Substitutions in an antibody Fv against a Panacea domain protein

The target is the antitoxin SocA-like Panacea domain-containing protein from Eubacteriales.

Target sequence (residues cited without a prefix): MEKDFEKSLNPHLQKAIDDYVQGEKDSVSYLDCLWGEVYGSINSDLWSGCLTAEQADYLRKKYLYAQEQEPKMDMKL

Starting Fv (heavy chain H: and light chain L:, each numbered sequentially): VH: EVQLVESGGGLVQPKGSLKLSCAASGFTFSSYWMNWVRQAPGKGLEWVARILRKRNNYVTYYADSVKDRFTISRDDSQSMLYLQMNNLKTEDTAMYYCVRFVFLYWGQGTSVTVSS VL: DIQMTQSPASLSASVGETVTITCRASGNVSVSAAWFQQKQGKSPQLLVYNTNILMDGVPSRFSGSGSGTQYSLKINSLQPEDFGSYYCQHIEGEPRTFGGGTKLEIK

Here is the predicted structure of the unmutated complex.
């Protein structure tokens, strides 16, 4: 599930994520390098204030740590 | 919390066999490429094997020193990584570590001694 | 397979000094490197990934650099907790070969 802020990531970060996601699907031999680019780009955008700490943590969990998707809202509660 | 716990090490004679296990918890095991790395006593690190995840058809890679003798495998339903070691040699004596891609999380290791 | 030639094999230095450890990949193609620290009796810890990306929690006195076949780890203002062994690793293909290691001893 994509959050609203993900639709406007800095182009460098978006490219790093796209390259890593596609590289994993393709089993590329340099996947570790692509992982590193995502990791470094998230940290750089956190430093510069382009991401909040919560946004950076969300991206790390979603793309780097293979965390579960955010829970769906329970409509009965 | 990410945990990797190796087991199955021990003393074995040359040409013998041993199967190592790694129990994973605290993360979605099936989403990760996994590795074995070993370290002979007083020596450096040696990468041993890697297994990819289901979407990559569980492709495996081996160091030349263990190719055709060792088999890496995984059971995603049990969150287990394995290393089957056959035709063991004294130079296989080492601490064996279970390591998650990208080498960020390491287990504590299990000791294998191959002695004649 | 890519071989990683790490130097020096051992190094003795005082607190406050700056040290540099190097790794050279075999062949004539570019690679990328990771750097690990291993303290006595412990599992290795990742310091630097993709040549120059410092992992969270690693002190800023550590830095990585390199290109082509030559890679370096630099430790500025050496602290007592920095002693141990250091390993480079080739990360741009299979196999994921480690360097031979550098034992850093504090005088």
């Amino acid at each position: 599930m994509e959050k609203d802020f993900e639709k406007s990531l800095n182009p460098h970060l978006q490219k790093a994520i796209d390259d890593y996601v596609q590289g994993e699907k393709d089993s590329v031999s340099y996947l570790d390098c692509l992982w590193g680019e995502v990791y470094g780009s998230i940290n750089s955008d956190l430093w510069s204030g382009c991401l909040t700490a919560e946004q950076a943590d969300y991206l790390r969990k979603k793309y780097l740590y293979a965390q579960e998707q955010e829970p769906k809202m329970d409509m009965k509660l | 919390e990410v945990q990797l716990v190796e087991s199955g090490g021990g003393l074995v004679q040359p040409k013998g066999s041993l199967k190592l296990s790694c129990a994973a918890s605290g993360f979605t095991f099936s989403s990760y490429w996994m590795n074995w790395v070993r370290q002979a006593p007083g020596k450096g690190l040696e990468w041993v094997a890697r297994i990819l995840r289901k979407r990559n058809n569980y492709v495996t890679y081996y160091a030349d020193s263990v190719k055709d003798r060792f088999t890496i495998s995984r059971d995603d339903s049990q969150s287990m990584l394995y290393l089957q070691m056959n035709n063991l040699k004294t130079e296989d004596t080492a601490m064996y570590y279970c390591v998650r891609f990208v080498f960020l999380y390491w287990g504590q290791g299990t000791s294998v001694t191959v002695s004649s | 397979d890519i071989q990683m030639t790490q130097s020096p094999a051992s190094l003795s230095a005082s607190v406050g000094e700056t040290v540099t450890i190097t790794c050279r990949a075999s062949g004539n193609v570019s690679v990328s490197a990771a750097w690990f620290q291993q303290k006595q009796g412990k599992s290795p810890q990742l310091l630097v990934y993709n040549t120059n990306i410092l992992m969270d929690g690693v002190p800023s006195r550590f830095s990585g650099s390199g290109s082509g076949t030559q890679y370096s780890l630099k430790i500025n203002s050496l602290q007592p907790e920095d002693f141990g062994s250091y390993y480079c690793q080739h990360i741009e293909g299979e196999p994921r070969t480690f360097g031979g290691g550098t034992k850093l001893e504090i005088k």

Every effect is judged from a predicted interface, so structures and outcomes alike are computed, not measured.

Should the first trial, L:E92->W/L:G93->T, be considered a downgrade from the starting design? No, it is a predicted upgrade. In CDR-L3, L:E92 rests against the target's C33, whereas the tryptophan lies against Y30 in the adjoining target loop. Residue L:93 only grazes S29, before and after. Elsewhere, H:T28 gains a hydrogen bond to the Q67 backbone, and H:W33 loses one to E24. The pairing of aromatic side chains may explain the gain, but neither substitution is tested alone. Both are carried forward into the reference, the best design so far, on which each new trial is built.

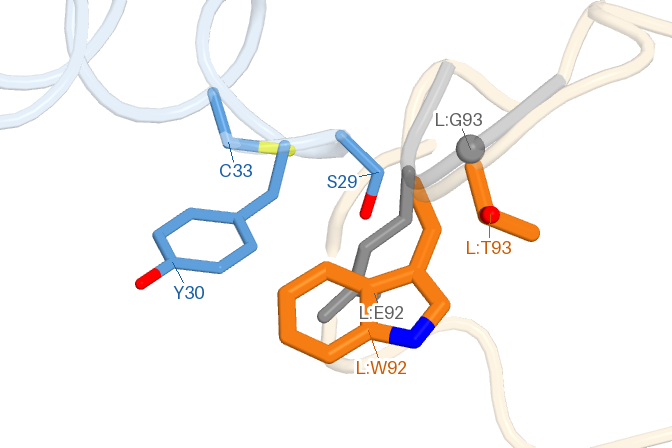
L:E92->W/L:G93->T near S29, Y30 and C33, with old side chains in gray, new ones in orange and target residues in blue. In every panel, a dashed line is a polar contact in that particular model; some don't hold up in repeat predictions, and the text doesn't count them.

Which direction does predicted binding move with H:F101->I? Sharply downward. In the reference, this CDR-H3 phenylalanine nestles among Y20, L31, D32 and W35, all on target helices. With isoleucine, the Fv cannot be placed reliably on the target, so there are no new contacts to read. A smaller, branched side chain probably cannot cover the surface that the flat ring does.

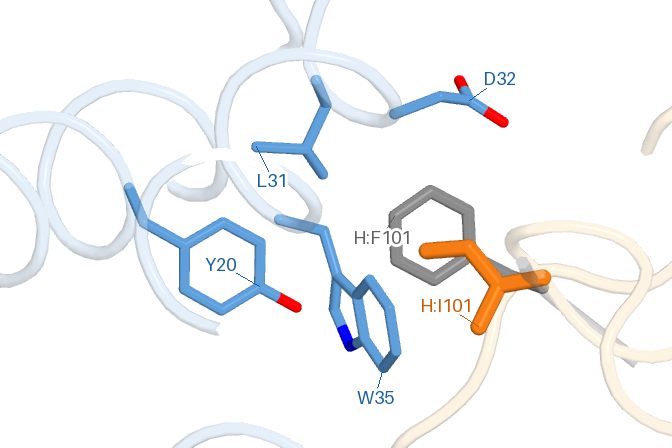
H:F101->I laid onto the reference pose, with Y20, L31, D32 and W35.

Is H:F101->V likely to strengthen binding? No, it is predicted to weaken it greatly. Valine is shorter still than isoleucine, and again no dependable binding arrangement emerges to replace the ring's contacts with Y20, L31, D32 and W35. Both replacements are hydrophobic, which suggests that this site needs the size and shape of phenylalanine as well as its oily character.

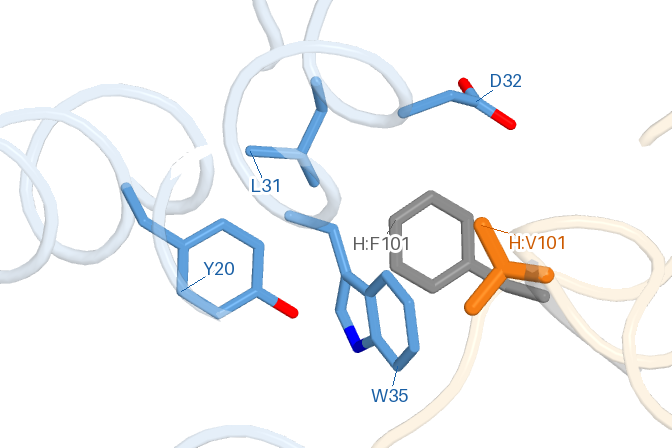
H:F101->V laid onto the reference pose, with Y20, L31, D32 and W35.

After H:R53->K, does the binder attach to the target better than before? Yes, it is predicted to attach better. The CDR-H2 arginine forms a salt bridge with E24, and lysine keeps that bridge while also lying against the glutamate. H:W33, meanwhile, slips out of contact with E24. The slimmer lysine may fit more closely while supplying the same positive charge. This substitution joins the reference.

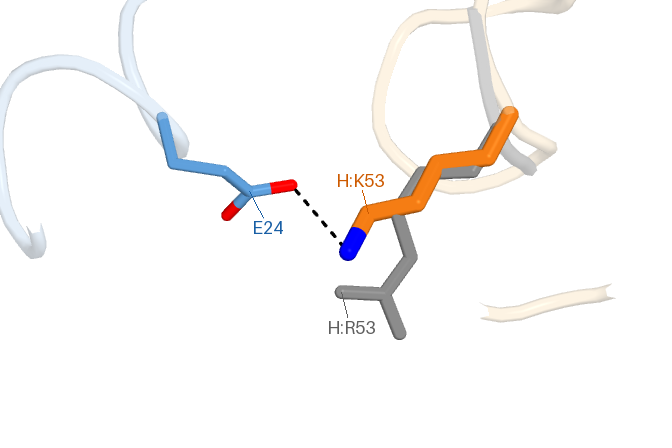
H:R53->K beside the target's E24.

Does H:T28->I/H:W33->Y represent an improvement? No, computed binding is neither better nor worse. Both positions are in CDR-H1. Isoleucine at H:28 stays against Q67 but gives up the threonine's hydrogen bonds to that residue's backbone. Tyrosine at H:33 keeps the tryptophan's contact with L31 and loses the one with S27. Either these losses matter little or the substitutions offset each other, and neither is kept.

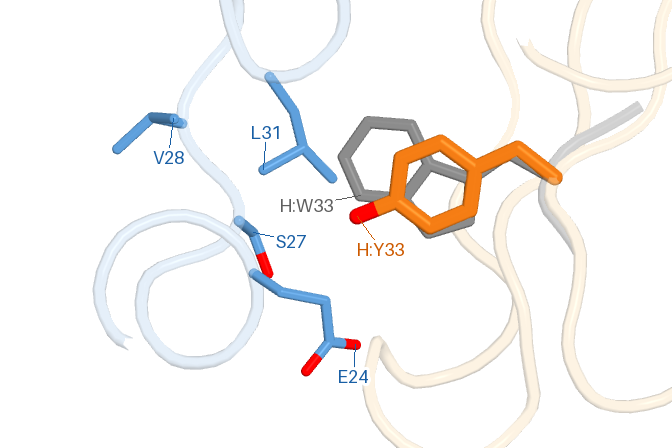
The H:W33->Y substitution of this pair, with E24, S27, V28 and L31.

Should L:E94->Y count as a step down from the reference? No, it is a predicted step up. This CDR-L3 glutamate has no consistent contact with the target, while tyrosine settles against S29. Farther off, H:Y32 gains contact with A66, and L:Y49 a hydrogen bond to D32. The ring probably helps by extending the interface over the target loop, and removing a negative charge near an acidic target may also contribute. The reference now includes L:Y94.

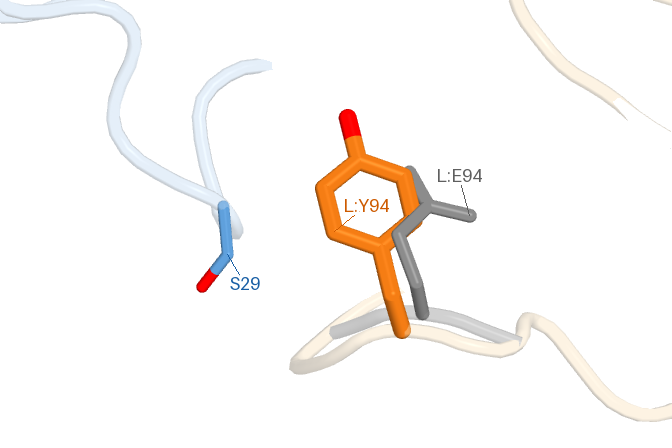
L:E94->Y beside the target's S29.

Which way does modelled binding go with H:N56->K/H:F101->L? Far downward. In CDR-H2, H:N56 hydrogen bonds to S27 and the E24 backbone. Lysine lies along both residues and keeps the S27 bond, but its backbone partner becomes K25. Leucine at H:101 only skims Y20, D32 and W35, where phenylalanine sits firmly against L31, D32 and W35. L:Y49 and L:M55 also lose their hold on W35. Given the other H:101 variants, loss of the ring is the likelier cause, although the lysine's share cannot be separated out.

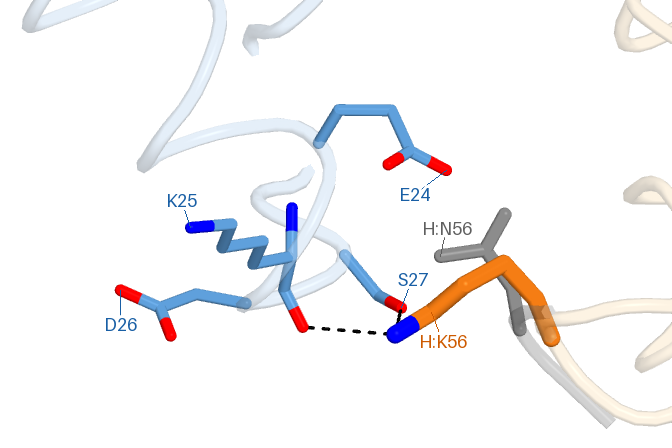
The H:N56->K substitution of this pair, with E24, K25, D26 and S27.

Is H:W33->Y on its own likely to tighten binding? No, it is predicted to be neutral. Tyrosine again holds on to L31 and lets go of S27, and a salt bridge appears between H:R100 and E68 with no net benefit. A smaller aromatic ring seems sufficient to cover the target's leucine. The reference keeps its tryptophan.

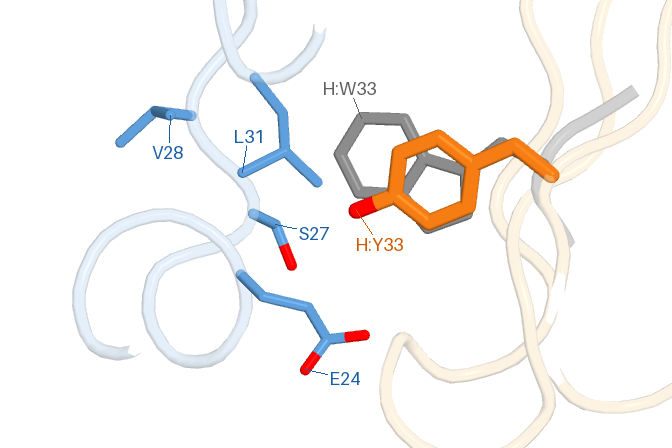
H:W33->Y with E24, S27, V28 and L31.

Can you say whether the binder attaches better after L:N50->E? It is predicted to attach much less well. This CDR-L2 asparagine fits against C33 and G36 on a target helix, hydrogen bonding to E37 and the C33 backbone. With glutamate the Fv shifts on the target, and the new side chain ends up against Y39 and N43, in a salt bridge with R60. The heavy chain loses the contacts of H:Y32 with A66 and H:W33 with S27. A charged glutamate cannot donate hydrogen bonds as the amide does and would repel E37, which plausibly drives the shift. A new salt bridge is therefore no guarantee of a better design.

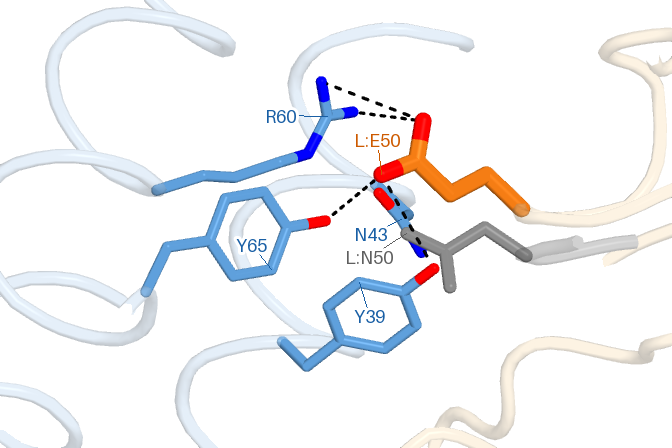
L:N50->E with the earlier binder laid onto the new pose, showing Y39, N43, R60 and Y65.

Does the H:S31->E variant improve binding to the target? No, predicted binding stays about level. The CDR-H1 serine only brushes A66, and the longer glutamate reaches Q67 in the same target loop. Elsewhere, H:K53 fits less closely against E24, and H:R55 comes near the similarly charged K25. These changes may cancel, or the added contact may simply be worth little.

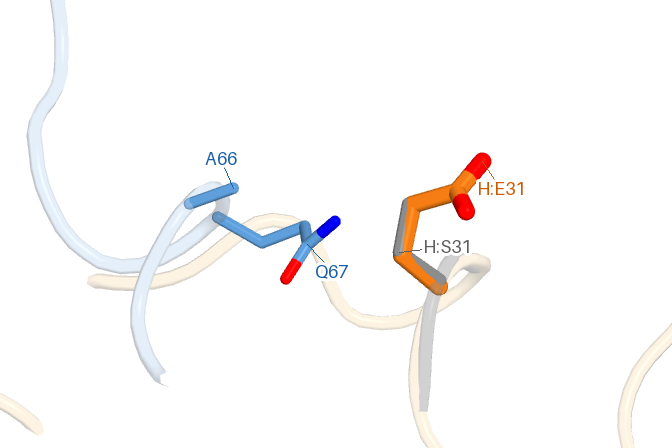
H:S31->E with A66 and Q67.

Is H:S31->Y a downgrade from the reference? No, in the prediction it is essentially a lateral move. Tyrosine also trades the faint touch on A66 for contact with Q67. H:V2 and H:F27 now meet E68 and H:T28 bonds to the Q67 backbone, while L:D56 loses its hydrogen bond to N43. Small, acidic and aromatic residues all fare alike at H:31, which suggests that the position contributes little.

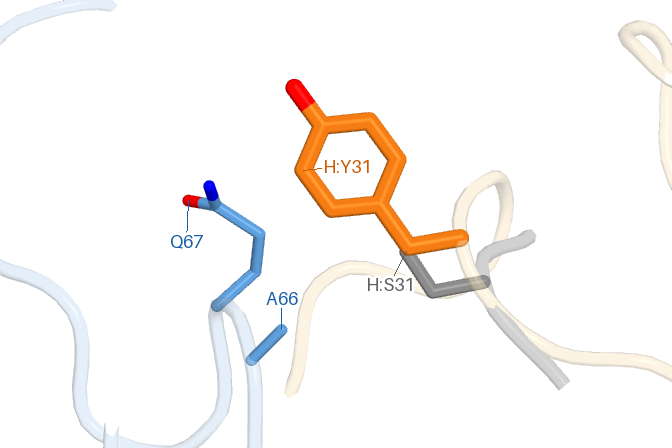
H:S31->Y with A66 and Q67.

In which direction does L:I91->L move computed binding? Nowhere; it stays about flat. The CDR-L3 isoleucine touches both D32 and C33, while leucine, branching one carbon farther out, touches only D32. L:Y49 loses its hydrogen bond to D32, but H:T28 gains one to the Q67 backbone and H:R100 pairs with E68. The position appears to tolerate a reshaped hydrophobic side chain of the same size.

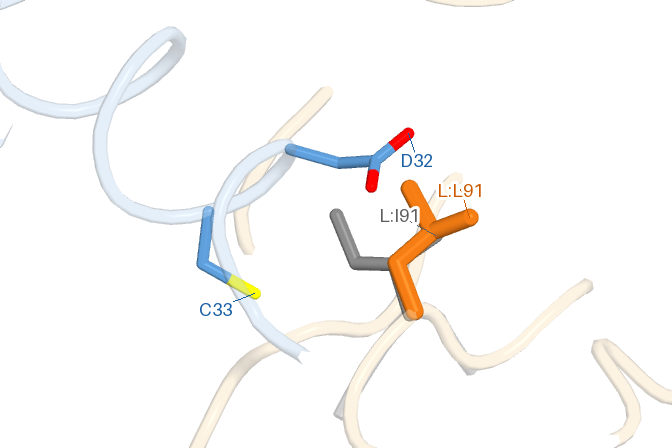
L:I91->L with D32 and C33.

Is stronger binding likely with H:W33->Y/H:L52->Q? No, the expected effect is neutral. Tyrosine at H:33 once more keeps L31 and drops S27, and residue H:52 in CDR-H2 is scarcely in contact with S27 as either leucine or glutamine. H:Y32 loosens from A66, and the framework residue L:Y49 loses its bond to D32 and its contact with W35. The contacts do not explain why these losses cost so little.

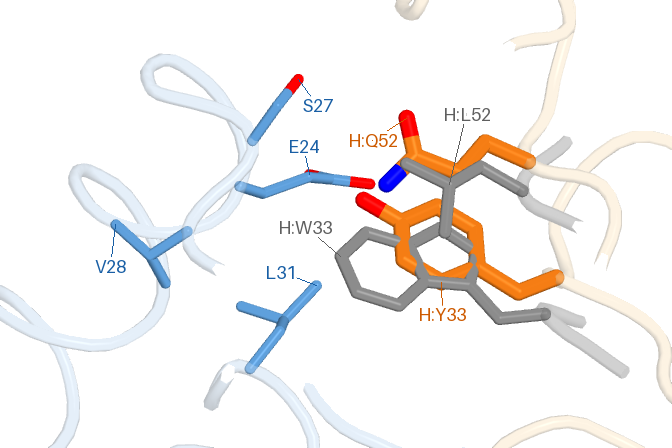
H:W33->Y/H:L52->Q with E24, S27, V28 and L31.

Would you say the binder holds the target better after L:S32->G? No, it is predicted to hold about as before. This CDR-L1 residue lies at the very edge of contact with C33, with or without its side chain. L:W92 picks up a contact with C33, perhaps using the vacated room. The serine hydroxyl seems to do little at the interface, but removing it brings no advantage.

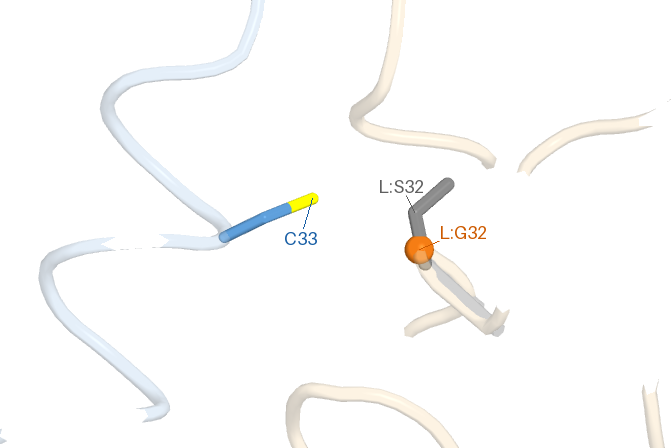
L:S32->G beside the target's C33.

Does H:R55->M amount to an improvement? No, modelled binding is about the same. The CDR-H2 arginine forms a salt bridge with E24 and leans on K25, while methionine lies against both without a charge. The hydrogen bonds from L:Y49 to D32 and between L:D56 and N43 also disappear. The bridge may be dispensable because H:K53 already offers E24 a positive partner, and because arginine here sits near the positive K25.

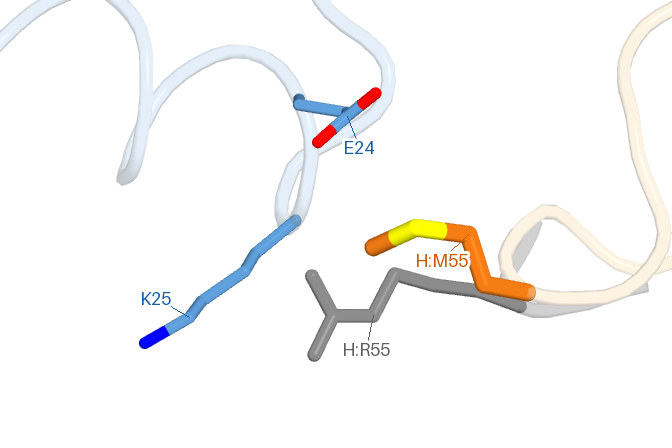
H:R55->M with E24 and K25.

Should H:T28->V be seen as a downgrade? No, it is predicted to be a sideways step. In the current reference, this threonine only glances off A66, Q67 and E68. Valine, similar in shape but with a methyl in place of the hydroxyl, makes fuller contact with Q67 and E68, while H:R55 moves near the like charge of K25. As at H:31, extra contact with this target loop seems to earn little.

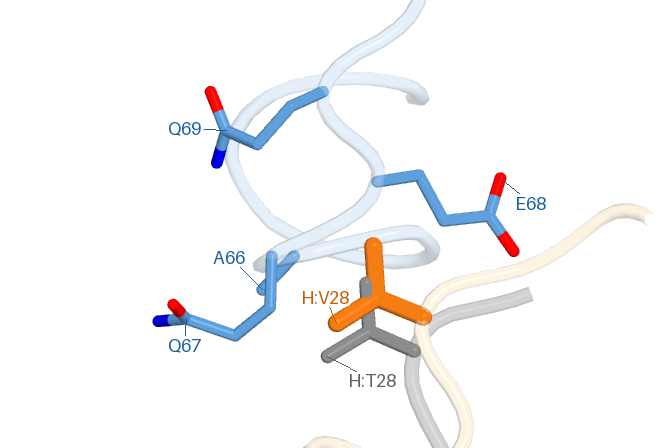
H:T28->V with A66, Q67, E68 and Q69.

Where does predicted binding go with H:R55->Y? It stays essentially where it is. Like methionine, tyrosine gives up the salt bridge and rests against E24 and K25. L:S32 gains contact with C33, while H:K53 eases away from E24 and L:D56 loses its bond to N43. Arginine, methionine and tyrosine perform similarly, so a positive charge appears unnecessary at H:55. The reference is unchanged.

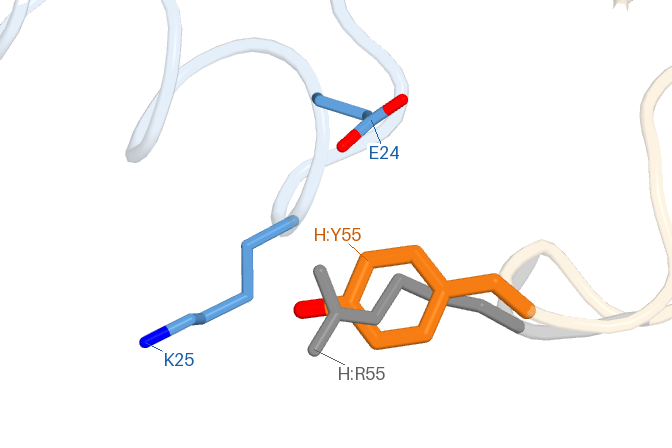
H:R55->Y with E24 and K25.

The best design overall carries H:R53->K/L:E92->W/L:G93->T/L:E94->Y. It is predicted to bind far better than the starting Fv, and its interface is modelled with confidence.

Final sequence: VH: EVQLVESGGGLVQPKGSLKLSCAASGFTFSSYWMNWVRQAPGKGLEWVARILKKRNNYVTYYADSVKDRFTISRDDSQSMLYLQMNNLKTEDTAMYYCVRFVFLYWGQGTSVTVSS VL: DIQMTQSPASLSASVGETVTITCRASGNVSVSAAWFQQKQGKSPQLLVYNTNILMDGVPSRFSGSGSGTQYSLKINSLQPEDFGSYYCQHIWTYPRTFGGGTKLEIK

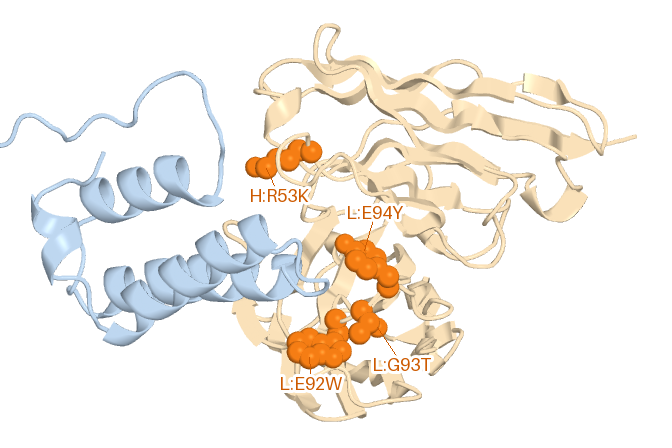
The whole final complex, with the target in pale blue, the binder in pale orange and the side chains that differ from the start as orange spheres.

The predictions favor a binder centered on the target's helical surface from L31 to N43. H:101 calls for phenylalanine against L31, D32 and W35, with H:V102, L:Y49 and L:M55 adding hydrophobic cover around W35. L:50 favors a neutral amide that can hydrogen bond to E37 and the C33 backbone. H:R50 and L:R96 supply positive partners for D32, and L:D56 bonds to Y39 and N43, although no trial tests these residues directly.

Around that center, the predictions prefer lysine to arginine at H:53, facing E24. They also favor aromatic residues over glutamates where CDR-L3 meets S29 and Y30: tyrosine at L:94, and tryptophan at L:92 as tested together with threonine at L:93. H:33 accepts tryptophan or tyrosine, and L:91 isoleucine or leucine, while the alternatives tried at H:28, H:31, H:52, H:55 and L:32 make little difference. The substitutions to avoid, by these predictions, are a smaller aliphatic side chain in place of the H:F101 ring and a glutamate at L:50, beside the target's E37.